Target, bacterial thioredoxin: MATTAITPENFESEVKQAGKPVLIDFWAPWCGPCRQIAPALEELSDEMDGVTIAKLNTDDHPDLAAEFGIKGIPTMILFKDGKPVSTKVGAQPKSSIKDWLDSETA

Starting antibody Fv, numbered sequentially along its heavy (H:) and light (L:) chains: VH: QVQLVQSGAEVKKPGASVKVSCKASGYTFTKYDMNWVRQAPGQGLEWMGEIVSKRDVLYYDEKFQGRVTMTRDTSISTAYMELSRLRSDDTAVYYCARAEPKPDLSADYWGQGTTVTVSS VL: DIQMTQSPSFLSASVGDRVTITCRASQSISSRLAWYQQKPEKAPKRLIYKASTLSSGVPSRFSGSGSGTEFTLTISSLQPEDFATYYCQQVFTHPTTFGQGTKLEIK

Co-folded model of the target and the binder:
């Protein structure tokens, strides 16, 4: 399943009211490391049923990104029951992201 | 007249936990982030982590991941830092520090510090 | 993680001297750097943020400059109350990191 784009308009339904954990990747088009992990996130979105993988473009939605204290990108925040529960800052290998998500969603 | 008042000094044994409080006044507590920074005797400043007020997002230094928990109670404008499985090298002064909002993100006000001594 | 290296680690100077302390980042941090002063047994006090912006209530003899990887703190005419330890901090990305400190002593 392709990753979902998060906006201020859909944050409530896609994240806060989601029926399962949601990973949000905070990214921007100019960010080289963000582009490095994008294929891994699309693959994980296809492979993992227990988590929704979503993306938030910080250039398009800077005020929403600021509410999460985003400094450097990429930053990944895992949400459970609409609440942030775990963060990773910086690009990560696919296997590290998968292991992190498996450990947080077990 | 921003003020951050921390809890008193603690003496702990290895393996125990400590929970330091930081009571804020003189500003809207939920509009600023809270950082925790420690300083071992004769050493420099070491950033431990941050709780982002708007959405309660937590950022921890990897060194403390799994041992540190940062929380807050907005009804009494108080932040907490708990460090578990204490070792002698956790002996330090622990500071809370308010992070200024917006892109500058540096600590404009600091608590007075809480001395934690970990000894057998 | 971004490493912050201060130089010198120790500095001895006289009242009235001009003092310069340097902070180097291991990668570009734009202008997202702060400077702090800490006196013995006291909490740090922010002097400078955004590399060059003076915090409220800080005397104008303090100034900051730089961007990218190299930053300086300058005290134009040292006063007795300026003998302290000085730290830089990058606030560009998590984890935010401090330099190791520069202790400024009276000569």
């Amino acid at each position: 399943m392709a990753t979902t784009a998060i906006t201020p308009e859909n944050f409530e339904s896609e994240v806060k009211q989601a029926g399962k954990p949601v990973l949000i990747d905070f990214w921007a088009p100019w960010c080289g490391p963000c582009r490095q992990i994008a294929p891994a996130l699309e693959e994980l979105s296809d492979e993992m049923d227990g988590v929704t993988i979503a993306k938030l473009n910080t250039d398009d939605h800077p005020d929403l990104a600021a509410e999460f204290g985003i400094k450097g990108i990429p930053t990944m925040i895992l949400f459970k029951d609409g609440k942030p529960v775990s963060t990773k800052v910086g690009a990560q290998p696919k296997s590290s992201i998968k292991d992190w998500l498996d450990s947080e969603t077990a | 007249q921003v003020q951050l008042v921390q809890s008193g000094a603690e003496v702990k044994k290895p393996g125990a936990s400590v929970k330091v409080s930081c009571k804020a006044s003189g500003y809207t507590f939920t509009k600023y982030d809270m950082n925790w920074v420690r300083q071992a005797p004769g050493q420099g400043l070491e950033w431990m982590g941050e709780i982002v007020s708007k959405r309660d997002v937590l950022y921890y230094d990897e060194k403390f991941q799994g041992r540190v928990t940062m929380t807050r109670d907005t009804s009494i404008s108080t932040a907490y830092m708990e460090l578990s499985r204490l070792r002698s090298d956790d002996t330090a002064v622990y500071y809370c520090a308010r992070a200024e909002p917006k892109p500058d993100l540096s600590a404009d006000y600091w608590g007075q510090g809480t001395t934690v001594t970990v000894s057998s | 993680d971004i490493q912050m290296t201060q130089s010198p680690s120790f500095l001895s100077a006289s009242v009235g001297d001009r003092v310069t302390i340097t902070c180097r980042a291991s990668q570009s941090i734009s202008s997202r750097l702060a400077w702090y002063q800490q006196k013995p047994e006291k909490a740090p006090k922010r002097l400078i943020y955004k590399a060059s912006t003076l915090s409220s209530g800080v005397p104008s003899r303090f100034s900051g400059s730089g961007s990218g990887t190299e930053f300086t703190l300058t005290i134009s005419s040292l006063q007795p109350e300026d003998f302290a330890t000085y730290y830089c901090q990058q606030v560009f990305t998590h984890p935010t990191t401090f330099g190791q400190g520069t202790k400024l002593e009276i000569k």

All structures and binding effects here are model predictions, and experiments might show otherwise.

## Step 1: H:D56I

How does the H:D56I variant bind compared with the reference, the best design so far?

Prediction: Far more weakly, so the starting design remains the reference. H:Asp56, in CDR-H2, only grazes target Pro84, yet the variant cannot be placed confidently. So small a contact does not explain the loss.

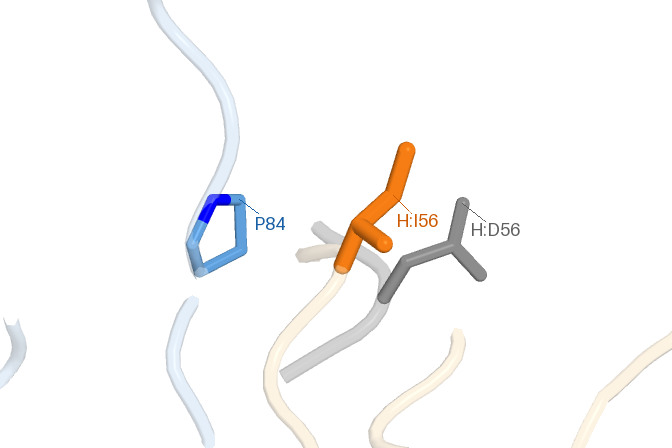
H:D56I overlaid on the earlier pose near target Pro84, with the old side chain gray, the new one orange and target residues blue. Here and below, any dashes link polar atoms that lie close in one sampled model; the description keeps to bonds found in a majority of the models.

## Step 2: H:L58N

After H:L58N, does the binder attach better?

Prediction: No, far less well. H:Leu58 hydrogen-bonds to target Thr87 through backbone, and asparagine leaves the pose uncertain. Since asparagine could offer the same backbone bond, leucine may help hold CDR-H2 in shape.

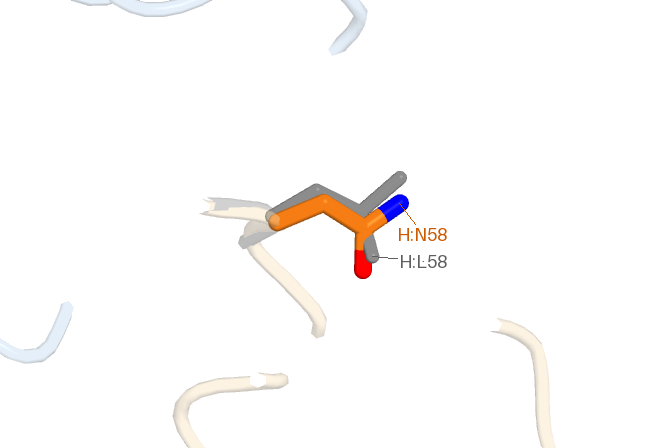
H:L58N overlaid on the earlier pose, with no target residue close enough to draw.

## Step 3: H:R55K

For binding, is H:R55K an upgrade or a downgrade?

Prediction: A large downgrade. H:Arg55 packs against target Glu67 and Phe68 and forms a salt bridge with Glu67, despite the like charge of target Lys16 nearby. Lysine keeps the charge but gives no reliable pose, suggesting that arginine's broad guanidinium group matters.

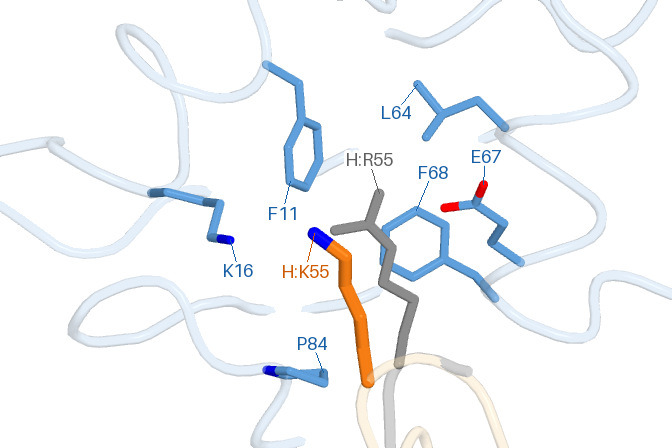
H:R55K on the earlier pose, with target Lys16, Glu67 and Phe68.

## Step 4: H:R55L and L:F92L

Does H:R55L with L:F92L improve on the reference?

Prediction: No, it falls far behind. The complex becomes uncertain. Leucine cannot replace the salt bridge from H:Arg55 to target Glu67, while L:Phe92, in CDR-L3, only brushes target Lys71 and Gly72. The two effects cannot be separated.

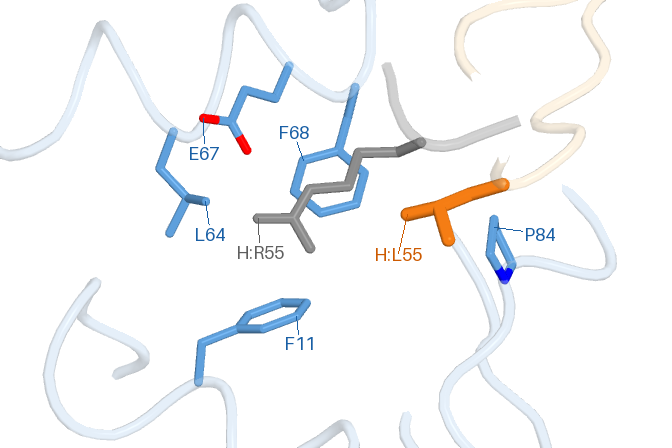
H:R55L on the earlier pose, with target Leu64, Glu67 and Phe68.

## Step 5: H:V52A and L:H94Y

How does the variant with H:V52A and L:H94Y bind?

Prediction: Much more weakly than the reference. H:Val52 rests against target Phe68 and Gly69, and L:His94 against target Lys71. Shrinking one and enlarging the other leaves no dependable pose, and either could be responsible.

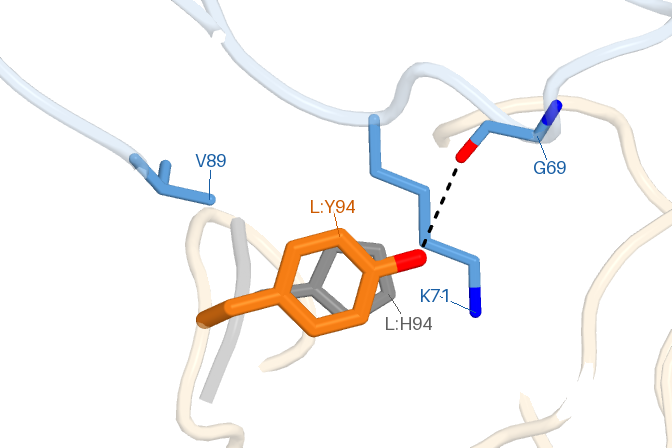
L:H94Y with target Gly69, Lys71 and Val89.

## Step 6: H:E50Q

Does H:E50Q make the binder attach better?

Prediction: No, much less well. H:Glu50 sits at the edge of contact with target Lys71. Glutamine is similar in size but neutral, so the loss of a confident placement suggests that attraction to this lysine matters.

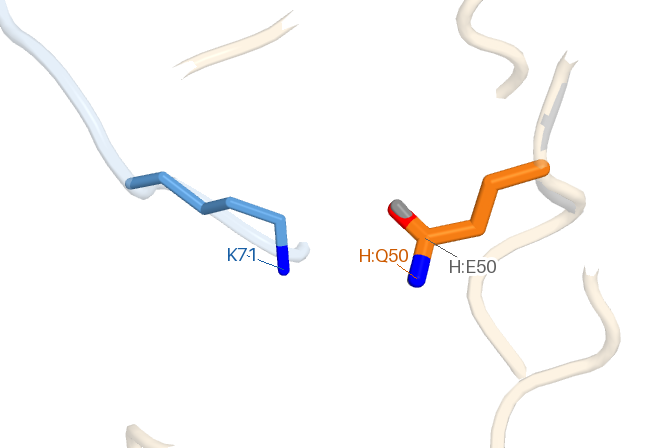
H:E50Q on the earlier pose, with target Lys71.

## Step 7: H:R55P

Is H:R55P an upgrade or a downgrade?

Prediction: A steep downgrade. Proline lacks the charge and reach that H:Arg55 brings to target Glu67 and Phe68, and no clear pose emerges. It may also distort the loop backbone.

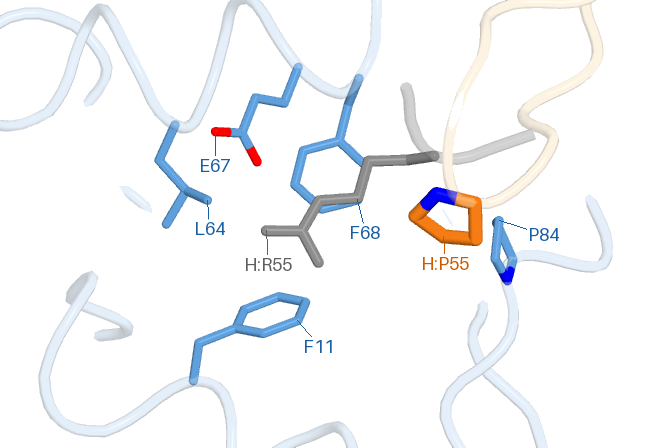
H:R55P on the earlier pose, with target Glu67 and Phe68.

## Step 8: H:D104E

Is H:D104E an improvement on the reference?

Prediction: Yes, and it becomes the new reference. Neither acid at this CDR-H3 position touches the target steadily, and neighbouring H:Leu105 stops packing against target Lys71. These contact changes do not account for the gain.

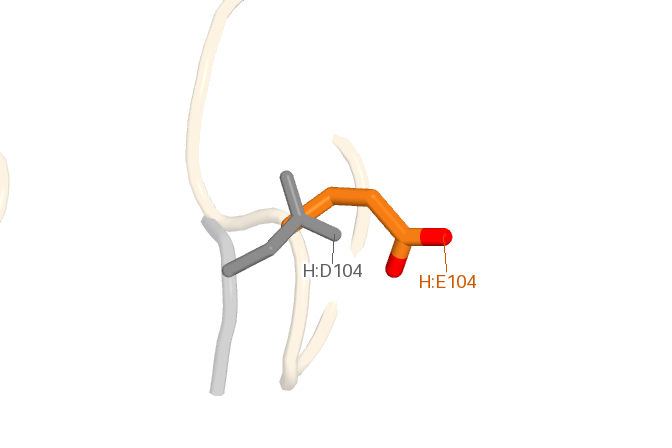
H:D104E, with no target residue close enough to draw.

## Step 9: H:E50S

How does the H:E50S variant bind compared with the new reference?

Prediction: Far more weakly. In this reference, H:Glu50 forms a salt bridge with target Lys71. Short, neutral serine cannot do so, and the binding mode is unresolved. As with glutamine, the missing charge is the likely cause.

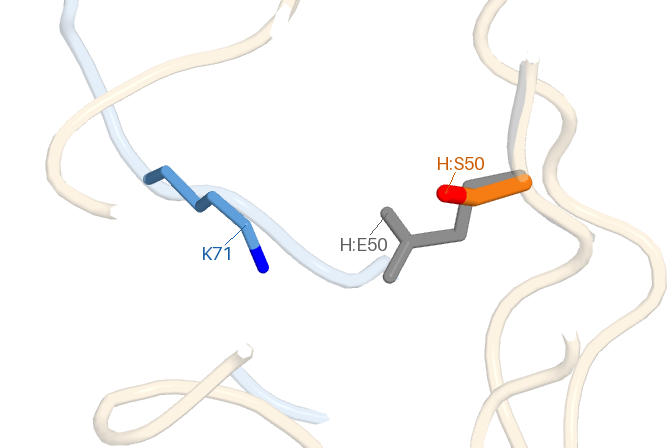
H:E50S on the earlier pose, with target Lys71.

## Step 10: L:T93V

After L:T93V, does the binder attach better?

Prediction: No, less well. L:Thr93 lightly touches target Lys71, Gly72 and Val89, whereas valine packs against Gly72. The added packing does not explain the decline; perhaps threonine's hydroxyl supports CDR-L3.

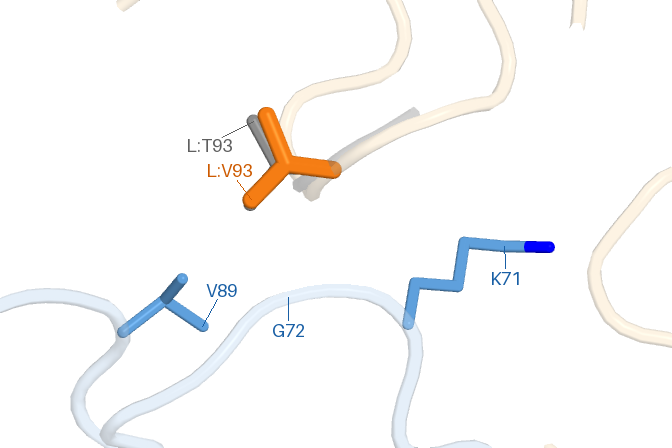
L:T93V with target Lys71, Gly72 and Val89.

## Step 11: H:V52A and H:Y59I

Is H:V52A with H:Y59I an upgrade or a downgrade?

Prediction: A major downgrade. H:Tyr59 hydrogen-bonds to the backbone of target Phe68 and lies against target Gly69, Thr87 and Val89. Isoleucine lacks its ring and hydroxyl, while alanine offers Phe68 less surface than H:Val52 does. The pose becomes doubtful, but neither substitution can be singled out.

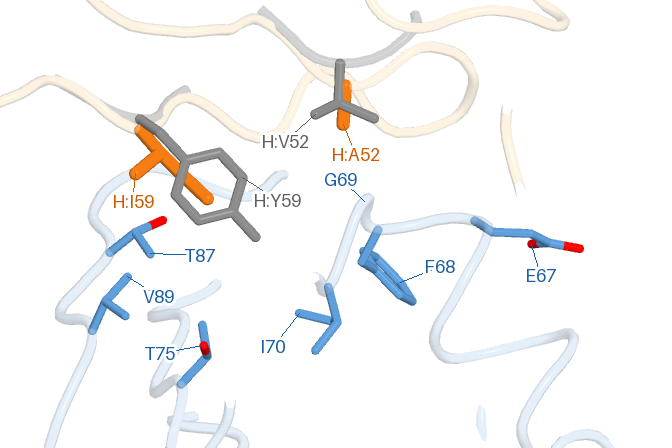
H:Y59I and H:V52A with target Phe68, Gly69, Thr87 and Val89.

## Step 12: H:V52K

Does H:V52K improve on the reference?

Prediction: No, it is a large setback. Compact H:Val52 fits against target Phe68 and Gly69, whereas the lysine variant has no settled placement. A long, charged side chain probably suits this snug contact poorly.

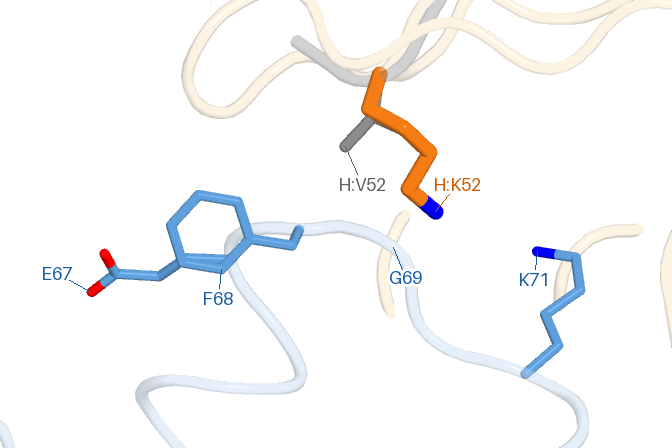
H:V52K on the earlier pose, with target Phe68, Gly69 and Lys71.

## Step 13: L:H94Y

How does the variant bind when L:H94Y is the only substitution?

Prediction: Much more weakly than the reference. Replacing L:His94, which lies against target Lys71, is enough by itself to make the pose unreliable. Tyrosine's larger ring may crowd the lysine.

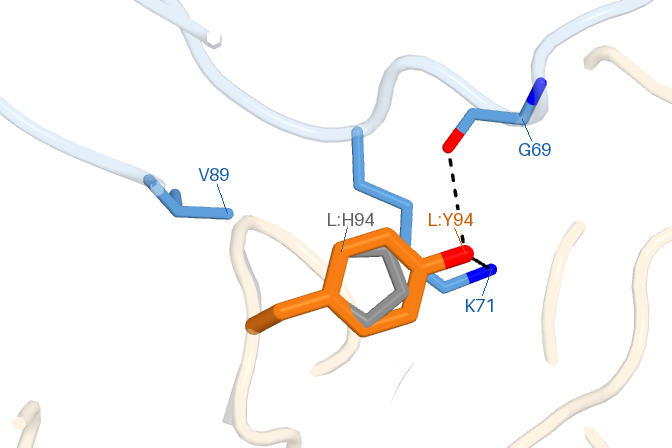
L:H94Y with target Gly69, Lys71 and Val89.

## Step 14: H:V57F

Does the binder attach better with H:V57F?

Prediction: No, far less well. H:Val57 nestles against a hydrophobic patch of target Phe68, Ile77 and Pro84. Phenylalanine is also hydrophobic but yields no convincing complex, which points to limited room.

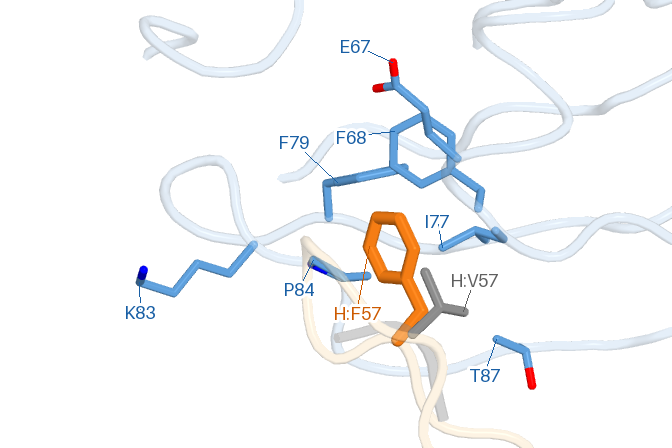
H:V57F on the earlier pose, with target Phe68, Ile77 and Pro84.

## Step 15: H:Y59E

Is H:Y59E an upgrade or a downgrade?

Prediction: A severe downgrade. Glutamate replaces the ring covering target Gly69, Thr87 and Val89, along with the hydroxyl available to the Phe68 backbone. The variant cannot be positioned reliably, plausibly because burying a charge here is costly.

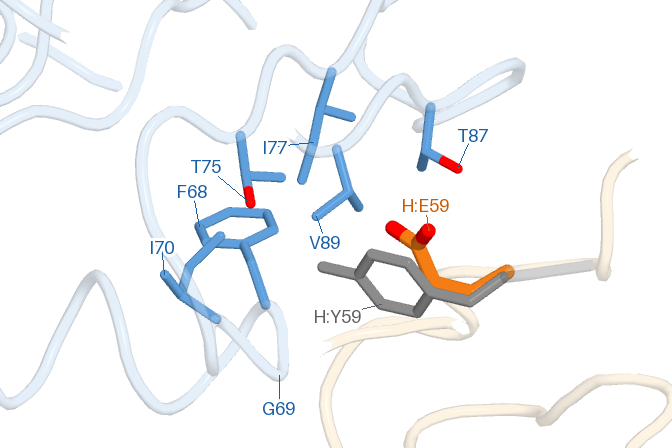
H:Y59E on the earlier pose, with target Phe68, Gly69, Thr87 and Val89.

## Step 16: L:T96D

Is L:T96D an improvement on the reference?

Prediction: Yes, and it joins H:D104E in the reference. L:Thr96 simply packs against target Lys71, whereas aspartate forms a salt bridge with it. L:Val91 also gains a backbone hydrogen bond to that lysine. Better pairing of the positive charge probably explains the gain.

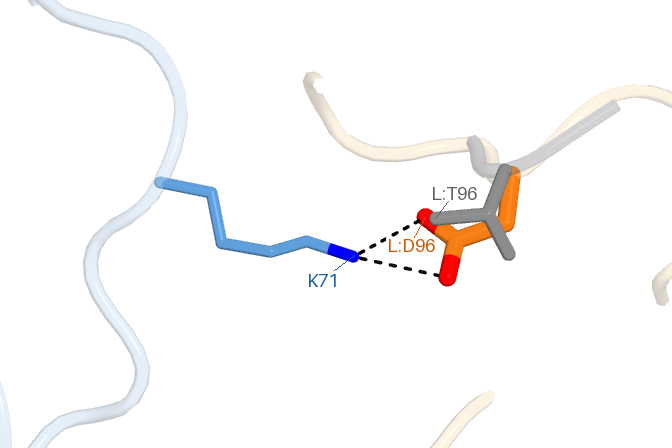
L:T96D with target Lys71.

## Step 17: H:K54N and H:V57Y

How does the variant with H:K54N and H:V57Y bind?

Prediction: Far more weakly than the reference. H:Lys54 leans on target Glu67, and H:Val57 on target Phe68 and Pro84, but the variant's contacts are uncertain. Tyrosine may be too bulky, as phenylalanine seems to be, though the lost positive charge could also contribute.

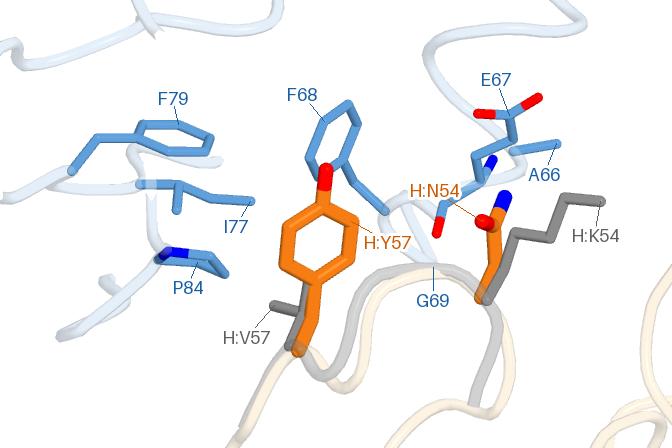
H:V57Y and H:K54N on the earlier pose, with target Glu67, Phe68 and Pro84.

## Step 18: H:S53I and H:K102S

After H:S53I and H:K102S, does the binder attach better?

Prediction: Yes, and both are kept. Position H:53 has no steady target contact before or after, and H:Ser102 gives up the lysine's faint touch on target Ile70.

Elsewhere, H:Lys54 trades packing for a salt bridge with target Glu67, H:Glu50 regains a bridge to target Lys71, and L:Phe92 adds a backbone-to-backbone hydrogen bond with target Gly72. H:Val52 loses contact with target Gly69, and L:Val91 loses its bond to Lys71. The benefit appears indirect and cannot be assigned to either substitution alone.

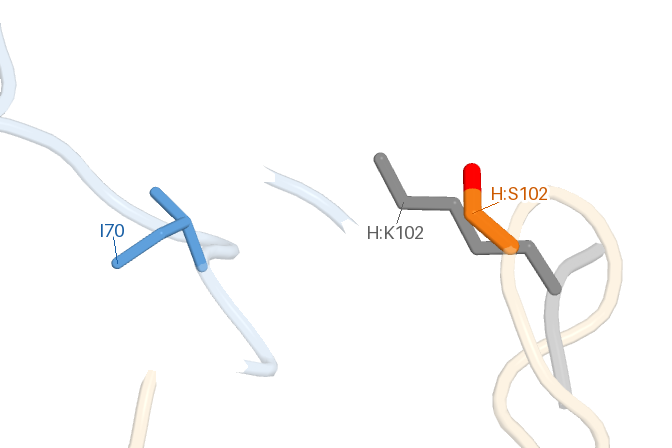
H:K102S with target Ile70.

## What the predictions favor

The best design combines H:S53I, H:K102S, H:D104E and L:T96D, and is predicted to bind far better than the start, with a confidently modelled interface.

Final sequence: VH: QVQLVQSGAEVKKPGASVKVSCKASGYTFTKYDMNWVRQAPGQGLEWMGEIVIKRDVLYYDEKFQGRVTMTRDTSISTAYMELSRLRSDDTAVYYCARAEPSPELSADYWGQGTTVTVSS VL: DIQMTQSPSFLSASVGDRVTITCRASQSISSRLAWYQQKPEKAPKRLIYKASTLSSGVPSRFSGSGSGTEFTLTISSLQPEDFATYYCQQVFTHPDTFGQGTKLEIK

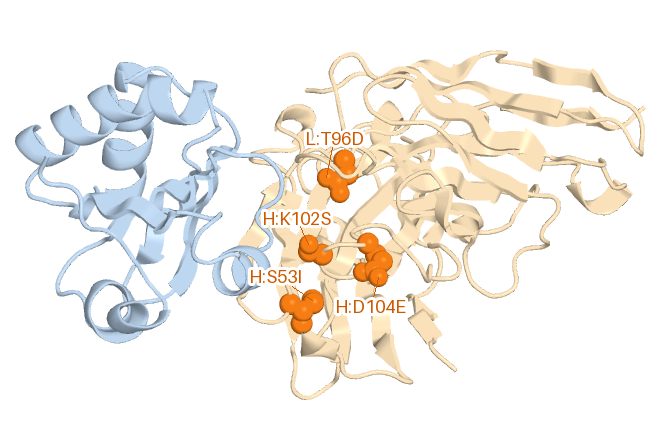
The final complex, with the target pale blue, the binder pale orange and side chains that differ from the start as orange spheres.

The predictions favor an interface carried by CDR-H2 and CDR-L3, with complementary charges at two sites. Acidic H:Glu50 and L:Asp96 pair with target Lys71, with L:His94 packed alongside, while H:Lys54 and H:Arg55 pair with target Glu67. Around target Phe68, they favor compact valines at H:52 and H:57 and tyrosine at H:59. Backbone hydrogen bonds at H:Leu58 and L:Phe92 complete the fit.

They argue against neutralizing H:Glu50, enlarging H:Val52, H:Val57 or L:His94, putting an acid at H:59, or replacing H:Arg55, even with lysine. They also favor keeping H:Asp56, H:Leu58 and L:Thr93, although these side chains make little contact with the target.